# Nanobody design against TsaE

The target is the tRNA threonylcarbamoyladenosine biosynthesis protein TsaE from Sphingorhabdus.

Target sequence: MIVRTEAEMERLGFDLAGRVGPGQLVTLSGPLGAGKTVLSRAILRALGFDGDVSSPTYAIIHEYDEPAMRMPVVHADLYRLKAPGELYELGLFDDQASLKLVEWPEMGGQALLRVDVAITITPLADGSREVTINEKGM

Starting nanobody, numbered sequentially along the chain: QVQLQESGGGLVQAGGSLRLSCAASAAISDFFTVGWYRQAPGKERAAAAAARSNGYTVAADSVKGRFTISRDNAKNTVYLQMNSLKPEDTAVYYCAAGRYGGYDWDYWGQGTQVTVSS

In silico complex, binder last:
Amino acid sequence: MIVRTEAEMERLGFDLAGRVGPGQLVTLSGPLGAGKTVLSRAILRALGFDGDVSSPTYAIIHEYDEPAMRMPVVHADLYRLKAPGELYELGLFDDQASLKLVEWPEMGGQALLRVDVAITITPLADGSREVTINEKGM
Amino acid sequence: QVQLQESGGGLVQAGGSLRLSCAASAAISDFFTVGWYRQAPGKERAAAAAARSNGYTVAADSVKGRFTISRDNAKNTVYLQMNSLKPEDTAVYYCAAGRYGGYDWDYWGQGTQVTVSS
């Protein structure tokens, strides 16, 4: 699908939040500036988080659980991950009930074999984005 | 169709305790999250506490340490133990339940009034 604005990316994130559940692994692939964090933020806000959402690029992992949220969420950015083994030490999978939103999933190696929703965002020459969404069983 | 019915509300003096119950007409084990919302006079409805099916609980800062949510899957009942009650806890309390997917709360109770007198 073609997404032309940040507002359209936010609407897509809202729609995706209606189709995700606890414990699922959602991956977001694409180059820097493609809109991965915009989409992740939109999903988090739809699930009931109303605070500030910043990129977890340097922290690697941010955790979100509040009483208004339908499920806890772990938002991870693996860009600075030194080795896939670090995922276990960072506790990405410690809370099996959390929804995982993982940017730069290719850095996670075999630790990320069981993906429920795979999202790829490709910038186009006109400034729009091509977004591909592969859901479990595709 | 699932029905949620709250009970246990009433009038209590500040510093007192109440235990709210929310009986479900179907198995609450089908819900990942069950929770309690409250609406004080002139305020928007706000989440007070939630319980996840894995046993984790979370509470709003305003009630942490005073309110404890629990779920009893065998009795299909959600509880809210409210201790050290304050006049600002005066509100209609609603039980809510969400299935395993999405962001919408699928079911809501009718509400029970809690009034805390000074």

All structures and binding outcomes here are computed, and none is an experimental measurement.

## Around the target's Asp65–Pro72 loop

Step 1 is V58F in the nanobody's CDR2, where Val58 rests against the target's Asp65, Glu66 and Pro67. The mutation is predicted to destabilize the complex severely. No reliable binding pose emerges, probably because a phenyl ring is too large to sit so close to this loop.

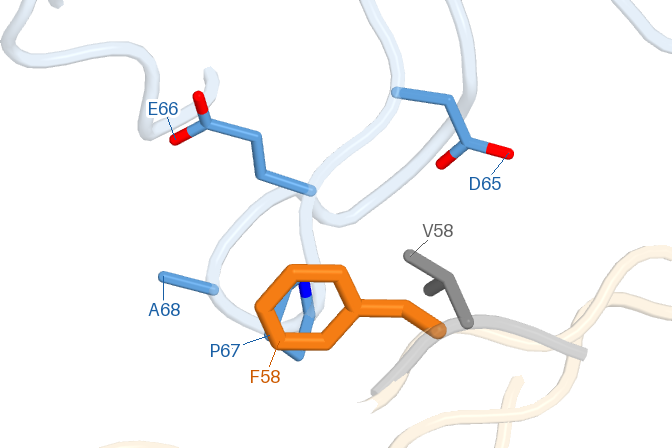
V58F overlaid on the earlier pose near target Asp65 to Ala68, with the old side chain gray, the new one orange and target residues blue. Here and below, any dashes link polar atoms that lie close in one sampled model; the text goes by what most predictions agree on, which may be fewer bonds.

Step 2 tries Y56H on the starting design, whose Tyr56 lies against the target's Asp95. The modelled interaction gets stronger, making this the best design so far. His56 hydrogen-bonds to target Asp65, while the nanobody's Asn54 loses its bond to Asp95. A compact ring that can donate a hydrogen bond seems to suit this acidic spot.

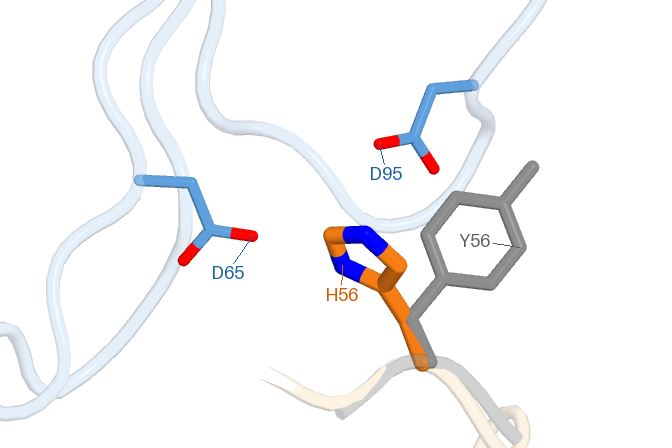
Y56H with target Asp65 and Asp95.

Step 3 combines F32S+A50Y. Phe32 in CDR1 contacts the target's Pro22, Met71, Pro72 and Ala97, and Ala50 in CDR2 touches its Pro67. The variant is expected to be a much weaker binder and is dropped. It has no dependable pose, which could reflect lost packing at position 32, crowding at position 50, or both.

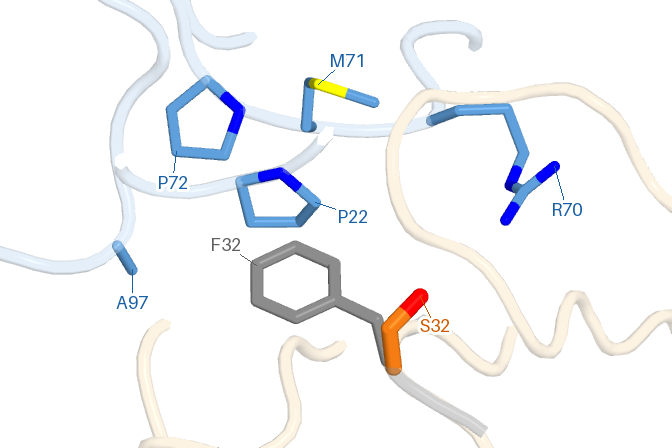
F32S overlaid on the earlier pose, with target Pro22, Met71, Pro72 and Ala97.

Step 4 makes V58P+G101F. Val58 meets target Asp65 to Pro67, and Gly101 in CDR3 hydrogen-bonds through its backbone to target Arg70. The pair is predicted to stabilize the complex, and both mutations are kept. Pro58 retains valine's contacts, Phe101 lies along the target's Arg19, Val20 and Gly21, and the nanobody's Asn54 regains its bond to Asp95. Either a stiffer backbone at position 58 or added packing at 101 could be responsible.

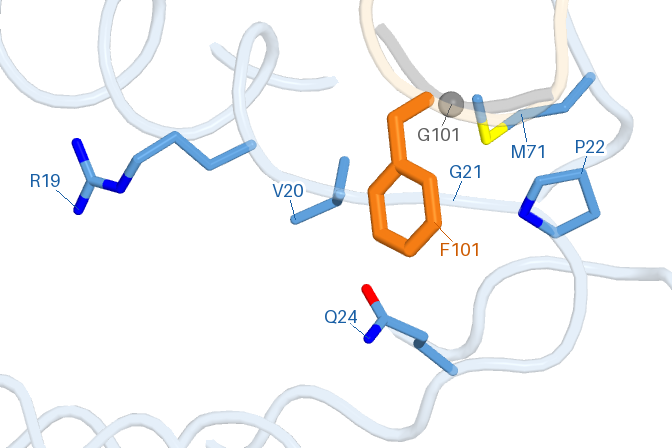
G101F with target Arg19 to Pro22, Gln24 and Met71.

Step 5 is R52K in CDR2. Arg52 forms a salt bridge with target Asp65, hydrogen-bonds to the backbone of Glu66 and Met69, and leans on Met71 and Pro72. The modelled interaction gets much weaker, so arginine stays. Lys52 keeps the salt bridge and hydrogen bonds but loses the packing, and the nanobody's Phe101 leaves target Arg19. Charge alone appears insufficient: arginine's flat guanidinium group probably fills the site better.

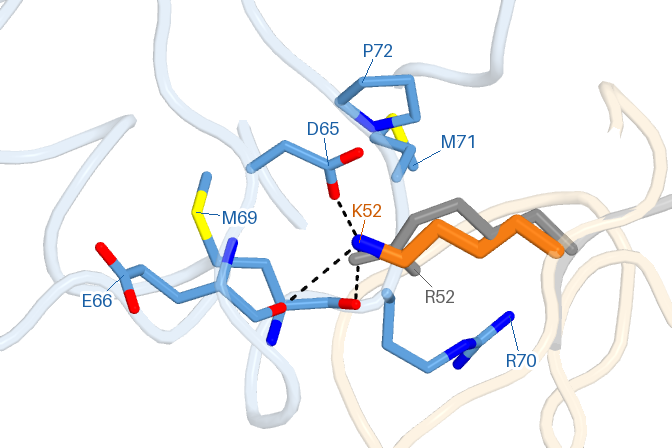
R52K with target Asp65, Glu66 and Met69 to Pro72.

Step 6 applies R52Y+H56Y to two nanobody residues that both bond to target Asp65, with Arg52 also gripping the loop backbone. A large destabilization is predicted, and the variant is set aside. The model cannot place it with confidence. Tyr56 was compatible with a pose in the starting design, so losing the arginine is the likelier cause.

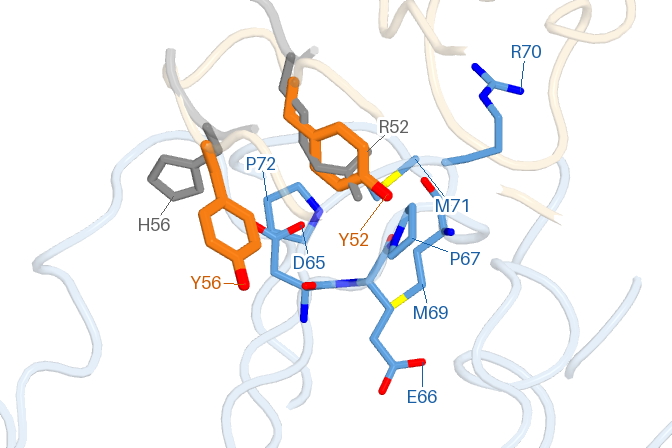
R52Y+H56Y overlaid on the earlier pose, with target Asp65 to Pro67 and Met69 to Pro72.

Step 7 tests F32H, replacing the ring that sits among the target's Pro22, Met71, Pro72 and Ala97. This is expected to be a weaker binder and is not kept. His32 touches the same residues and adds a hydrogen bond to the Ala97 backbone. Burying a polar ring among nonpolar side chains may cost more than that bond returns.

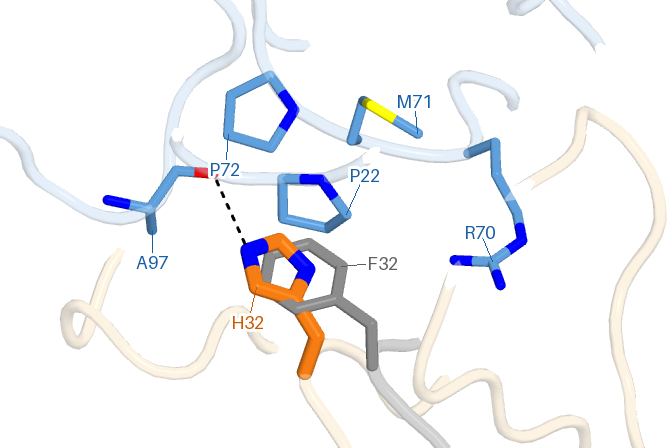
F32H with target Pro22, Arg70 to Pro72 and Ala97.

Step 8 pairs R52I+D106Y. Arg52 holds the target's Asp65 and the backbone beyond it, whereas Asp106 in CDR3 only grazes target Arg70. The modelled interaction weakens sharply, and neither mutation is retained. No convincing pose is found. Isoleucine cannot make arginine's polar contacts, a plausible explanation, though Tyr106 is not tested alone.

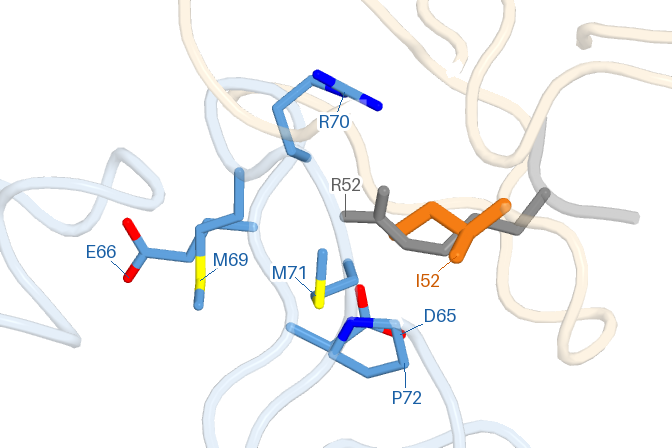
R52I overlaid on the earlier pose, with target Asp65, Glu66 and Met69 to Pro72.

## CDR3 and the target's helices

Step 9 is Y103K+D104Y. Tyr103 lies on the target's helical residues Ala17, Gly18, Ala46 and Leu47, and the backbone of Asp104 bonds to target Arg70. Predicted stability is about the same, so the best design so far stands. Lys103 bonds to the target's Phe14 backbone but gives up Leu47, while Tyr104 touches Phe14 and keeps the Arg70 bond. The nanobody's Phe101 trades target Arg19 for Gln24. These gains and losses may simply cancel.

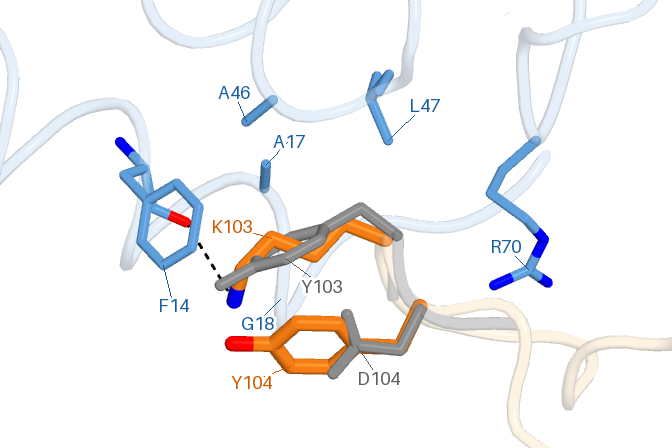
Y103K+D104Y with target Phe14, Ala17, Gly18, Ala46, Leu47 and Arg70.

Step 10 brings in G98Y+Y103H. Gly98 scarcely reaches target Arg70, and Tyr103 covers the same helical patch as before. The result is expected to be a stronger binder and becomes the best design so far. Tyr98 packs against the target's Arg70 and Met71. His103 hydrogen-bonds to the backbone of target Phe14 and Gly18, and through its own backbone to Arg70.

The rest of CDR3 adjusts: Gly102 swaps its backbone partner from target Val20 to Gly18, and both it and Arg99 lose their bonds to Arg70. Filling the space at position 98 and pairing with the helix backbone could each help, but their effects cannot be separated.

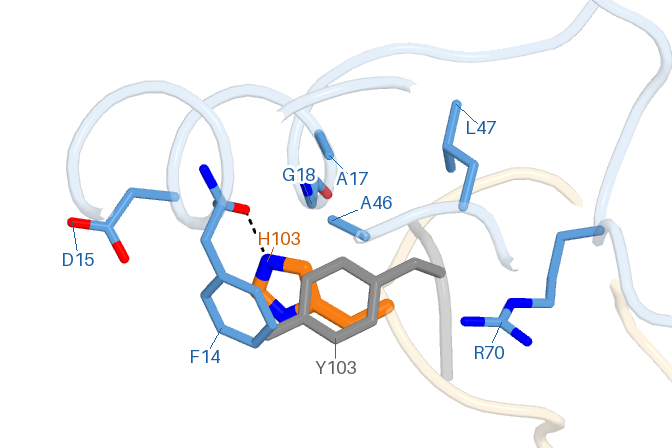
Y103H with target Phe14, Asp15, Ala17, Gly18, Ala46, Leu47 and Arg70.

## Near the target's Pro22 and Pro67

Step 11 makes F32L+P58F. Phe32 occupies the patch around target Pro22 and Met71, and Pro58 sits against target Asp65 to Pro67. The pair is predicted to destabilize the complex greatly and is discarded. No trustworthy pose results. As in step 1, phenylalanine at position 58 may be too bulky, and leucine's share is unknown.

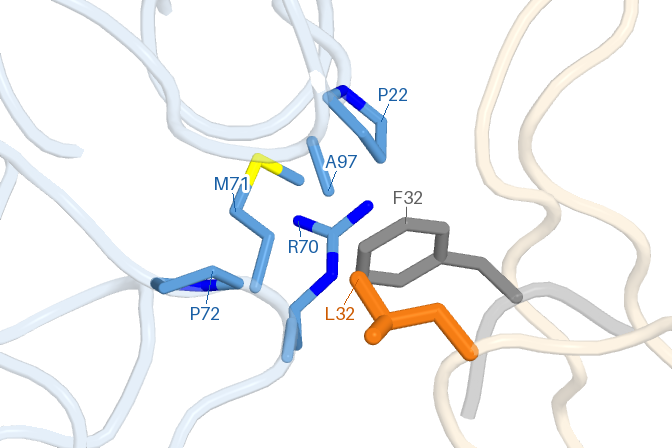
F32L with target Pro22, Arg70 to Pro72 and Ala97.

Step 12 changes neighbours in CDR1 with F32I+T33W. Phe32 covers that same nonpolar patch, and Thr33 hydrogen-bonds to the target's Arg70 backbone. The modelled interaction gets far weaker, so both original residues stay. The pose is again uncertain. Tryptophan removes threonine's hydroxyl and may crowd the loop, although isoleucine could also contribute.

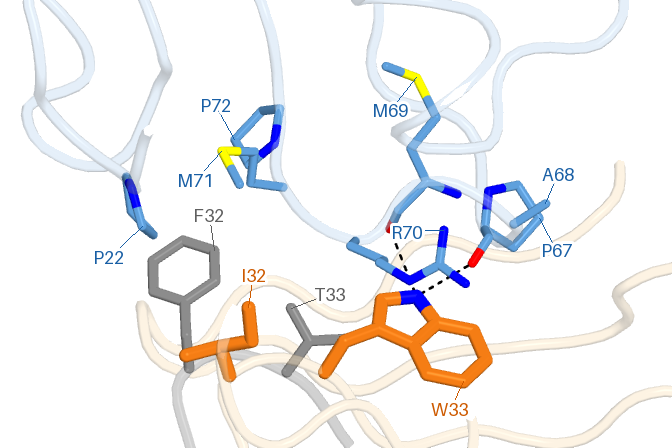
F32I+T33W with target Pro22 and Pro67 to Pro72.

Step 13 tries F32S alone, removing the ring from the target's Pro22, Met71, Pro72 and Ala97. Predicted binding is essentially unchanged, and Phe32 is retained. Ser32 only brushes target Pro22 and Arg70, and the nanobody's Arg52 loses a bond to the Arg70 backbone. The contacts do not explain this tolerance, though Tyr98, which now also covers target Met71, may compensate. The result points toward A50Y as the problem in step 3, but that step used an earlier design.

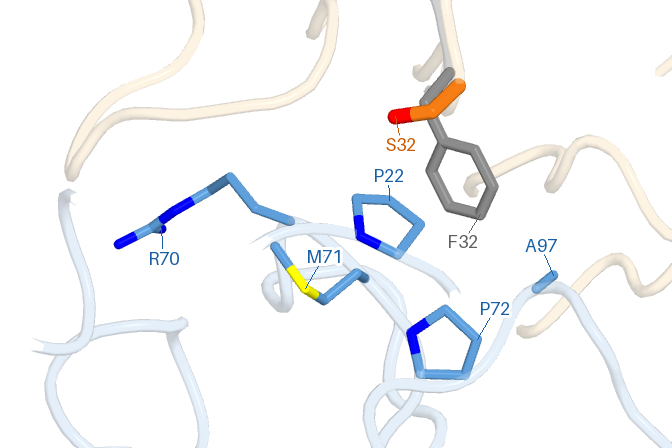
F32S with target Pro22, Arg70 to Pro72 and Ala97.

Step 14 is F101V, at the ring lying along target Arg19, Val20 and Gly21. The modelled interaction holds about level, and the mutation is not carried forward. Val101 touches only Arg19, and the nanobody's His103 loses its bond to target Gly18. A large ring therefore seems unnecessary here, at least in this design.

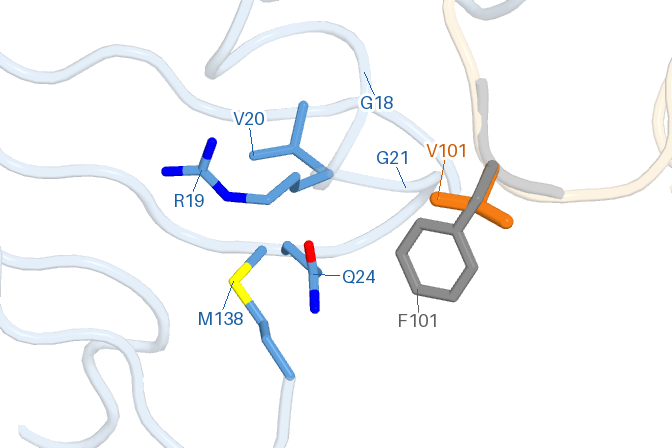
F101V with target Gly18 to Gly21, Gln24 and Met138.

## CDR2 and the target's aspartates

Step 15 combines N54R+Y98L. Asn54 bonds to target Asp95 and touches Ala97, while Tyr98 rests on target Arg70 and Met71. A much weaker binder is expected, and the pair is dropped. Arg54 forms no salt bridge with Asp95 and merely skims Gln96, and Leu98 keeps only Arg70. The nanobody's Gly102 and His103 also lose their bonds to target Gly18. Losses at either site could explain the outcome.

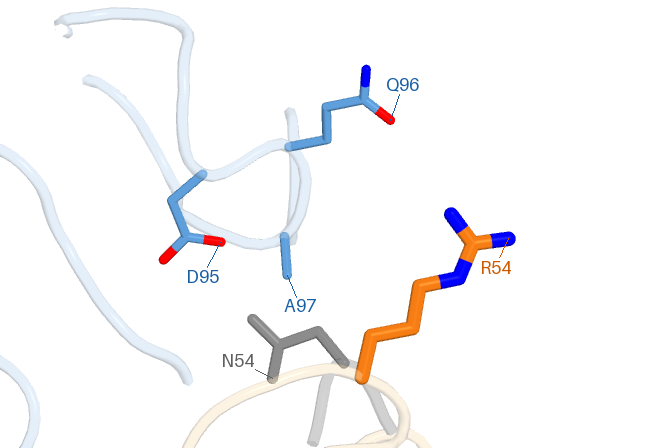
N54R with target Asp95, Gln96 and Ala97.

Step 16 tests R52S. In this design Arg52 pairs with target Asp65, bonds to the backbone of Glu66, Met69 and Arg70, and contacts Met71 and Pro72. The mutation is predicted to destabilize the complex heavily and is not adopted. No credible pose remains, presumably because serine has neither the reach nor the charge for this network.

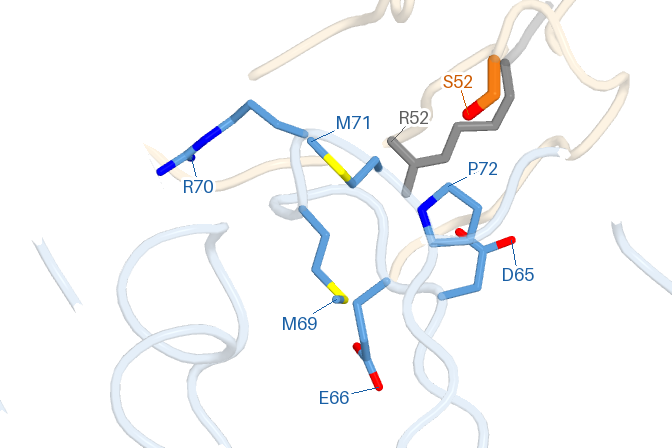
R52S overlaid on the earlier pose, with target Asp65, Glu66 and Met69 to Pro72.

Step 17 applies R52E+P58S, altering the arginine that pairs with target Asp65 and the proline beside target Asp65 to Pro67. The modelled interaction gets much weaker, and the best design so far is unchanged. The model finds no reliable pose. Glutamate would probably be repelled by Asp65 and the backbone carbonyls, while the effect of Ser58 is unresolved.

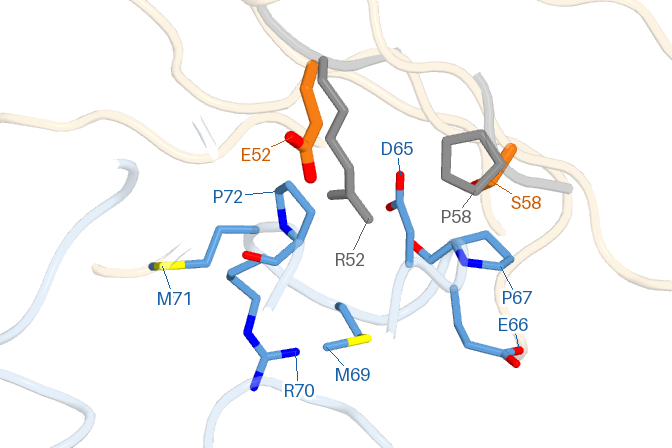
R52E+P58S overlaid on the earlier pose, with target Asp65 to Pro67 and Met69 to Pro72.

## The whole interface

The best design overall comes from step 10 and carries Y56H+V58P+G98Y+G101F+Y103H. It is expected to be a far stronger binder than the starting nanobody, and its interface is modelled with confidence.

Final sequence: QVQLQESGGGLVQAGGSLRLSCAASAAISDFFTVGWYRQAPGKERAAAAAARSNGHTPAADSVKGRFTISRDNAKNTVYLQMNSLKPEDTAVYYCAAYRYFGHDWDYWGQGTQVTVSS

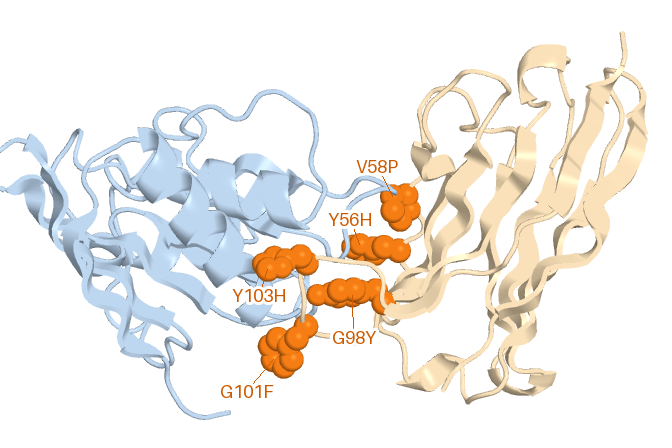
The final complex, with the target pale blue, the nanobody pale orange and side chains that differ from the start as orange spheres.

The predictions favor a binder built around the target's Asp65–Pro72 loop. Nanobody position 52 needs arginine, which supplies charge, backbone hydrogen bonds and packing together, and even lysine falls far short. Nearby, the models prefer histidine to tyrosine at 56 and a compact valine or proline at 58. They also support keeping Ala50, Thr33 and Asn54, though these were changed only in pairs.

In CDR3, the favored combination is Tyr98 against the target's Arg70 and Met71, with His103 bonding to the backbone of its Phe14 and Gly18. Positions 32 and 101 have more latitude: phenylalanine suits both, but serine at 32 or valine at 101 is predicted to do about as well in the final design. The predictions argue against replacing Arg52, placing phenylalanine at 58 or histidine at 32, and, less certainly, putting large rings at 33 or 50.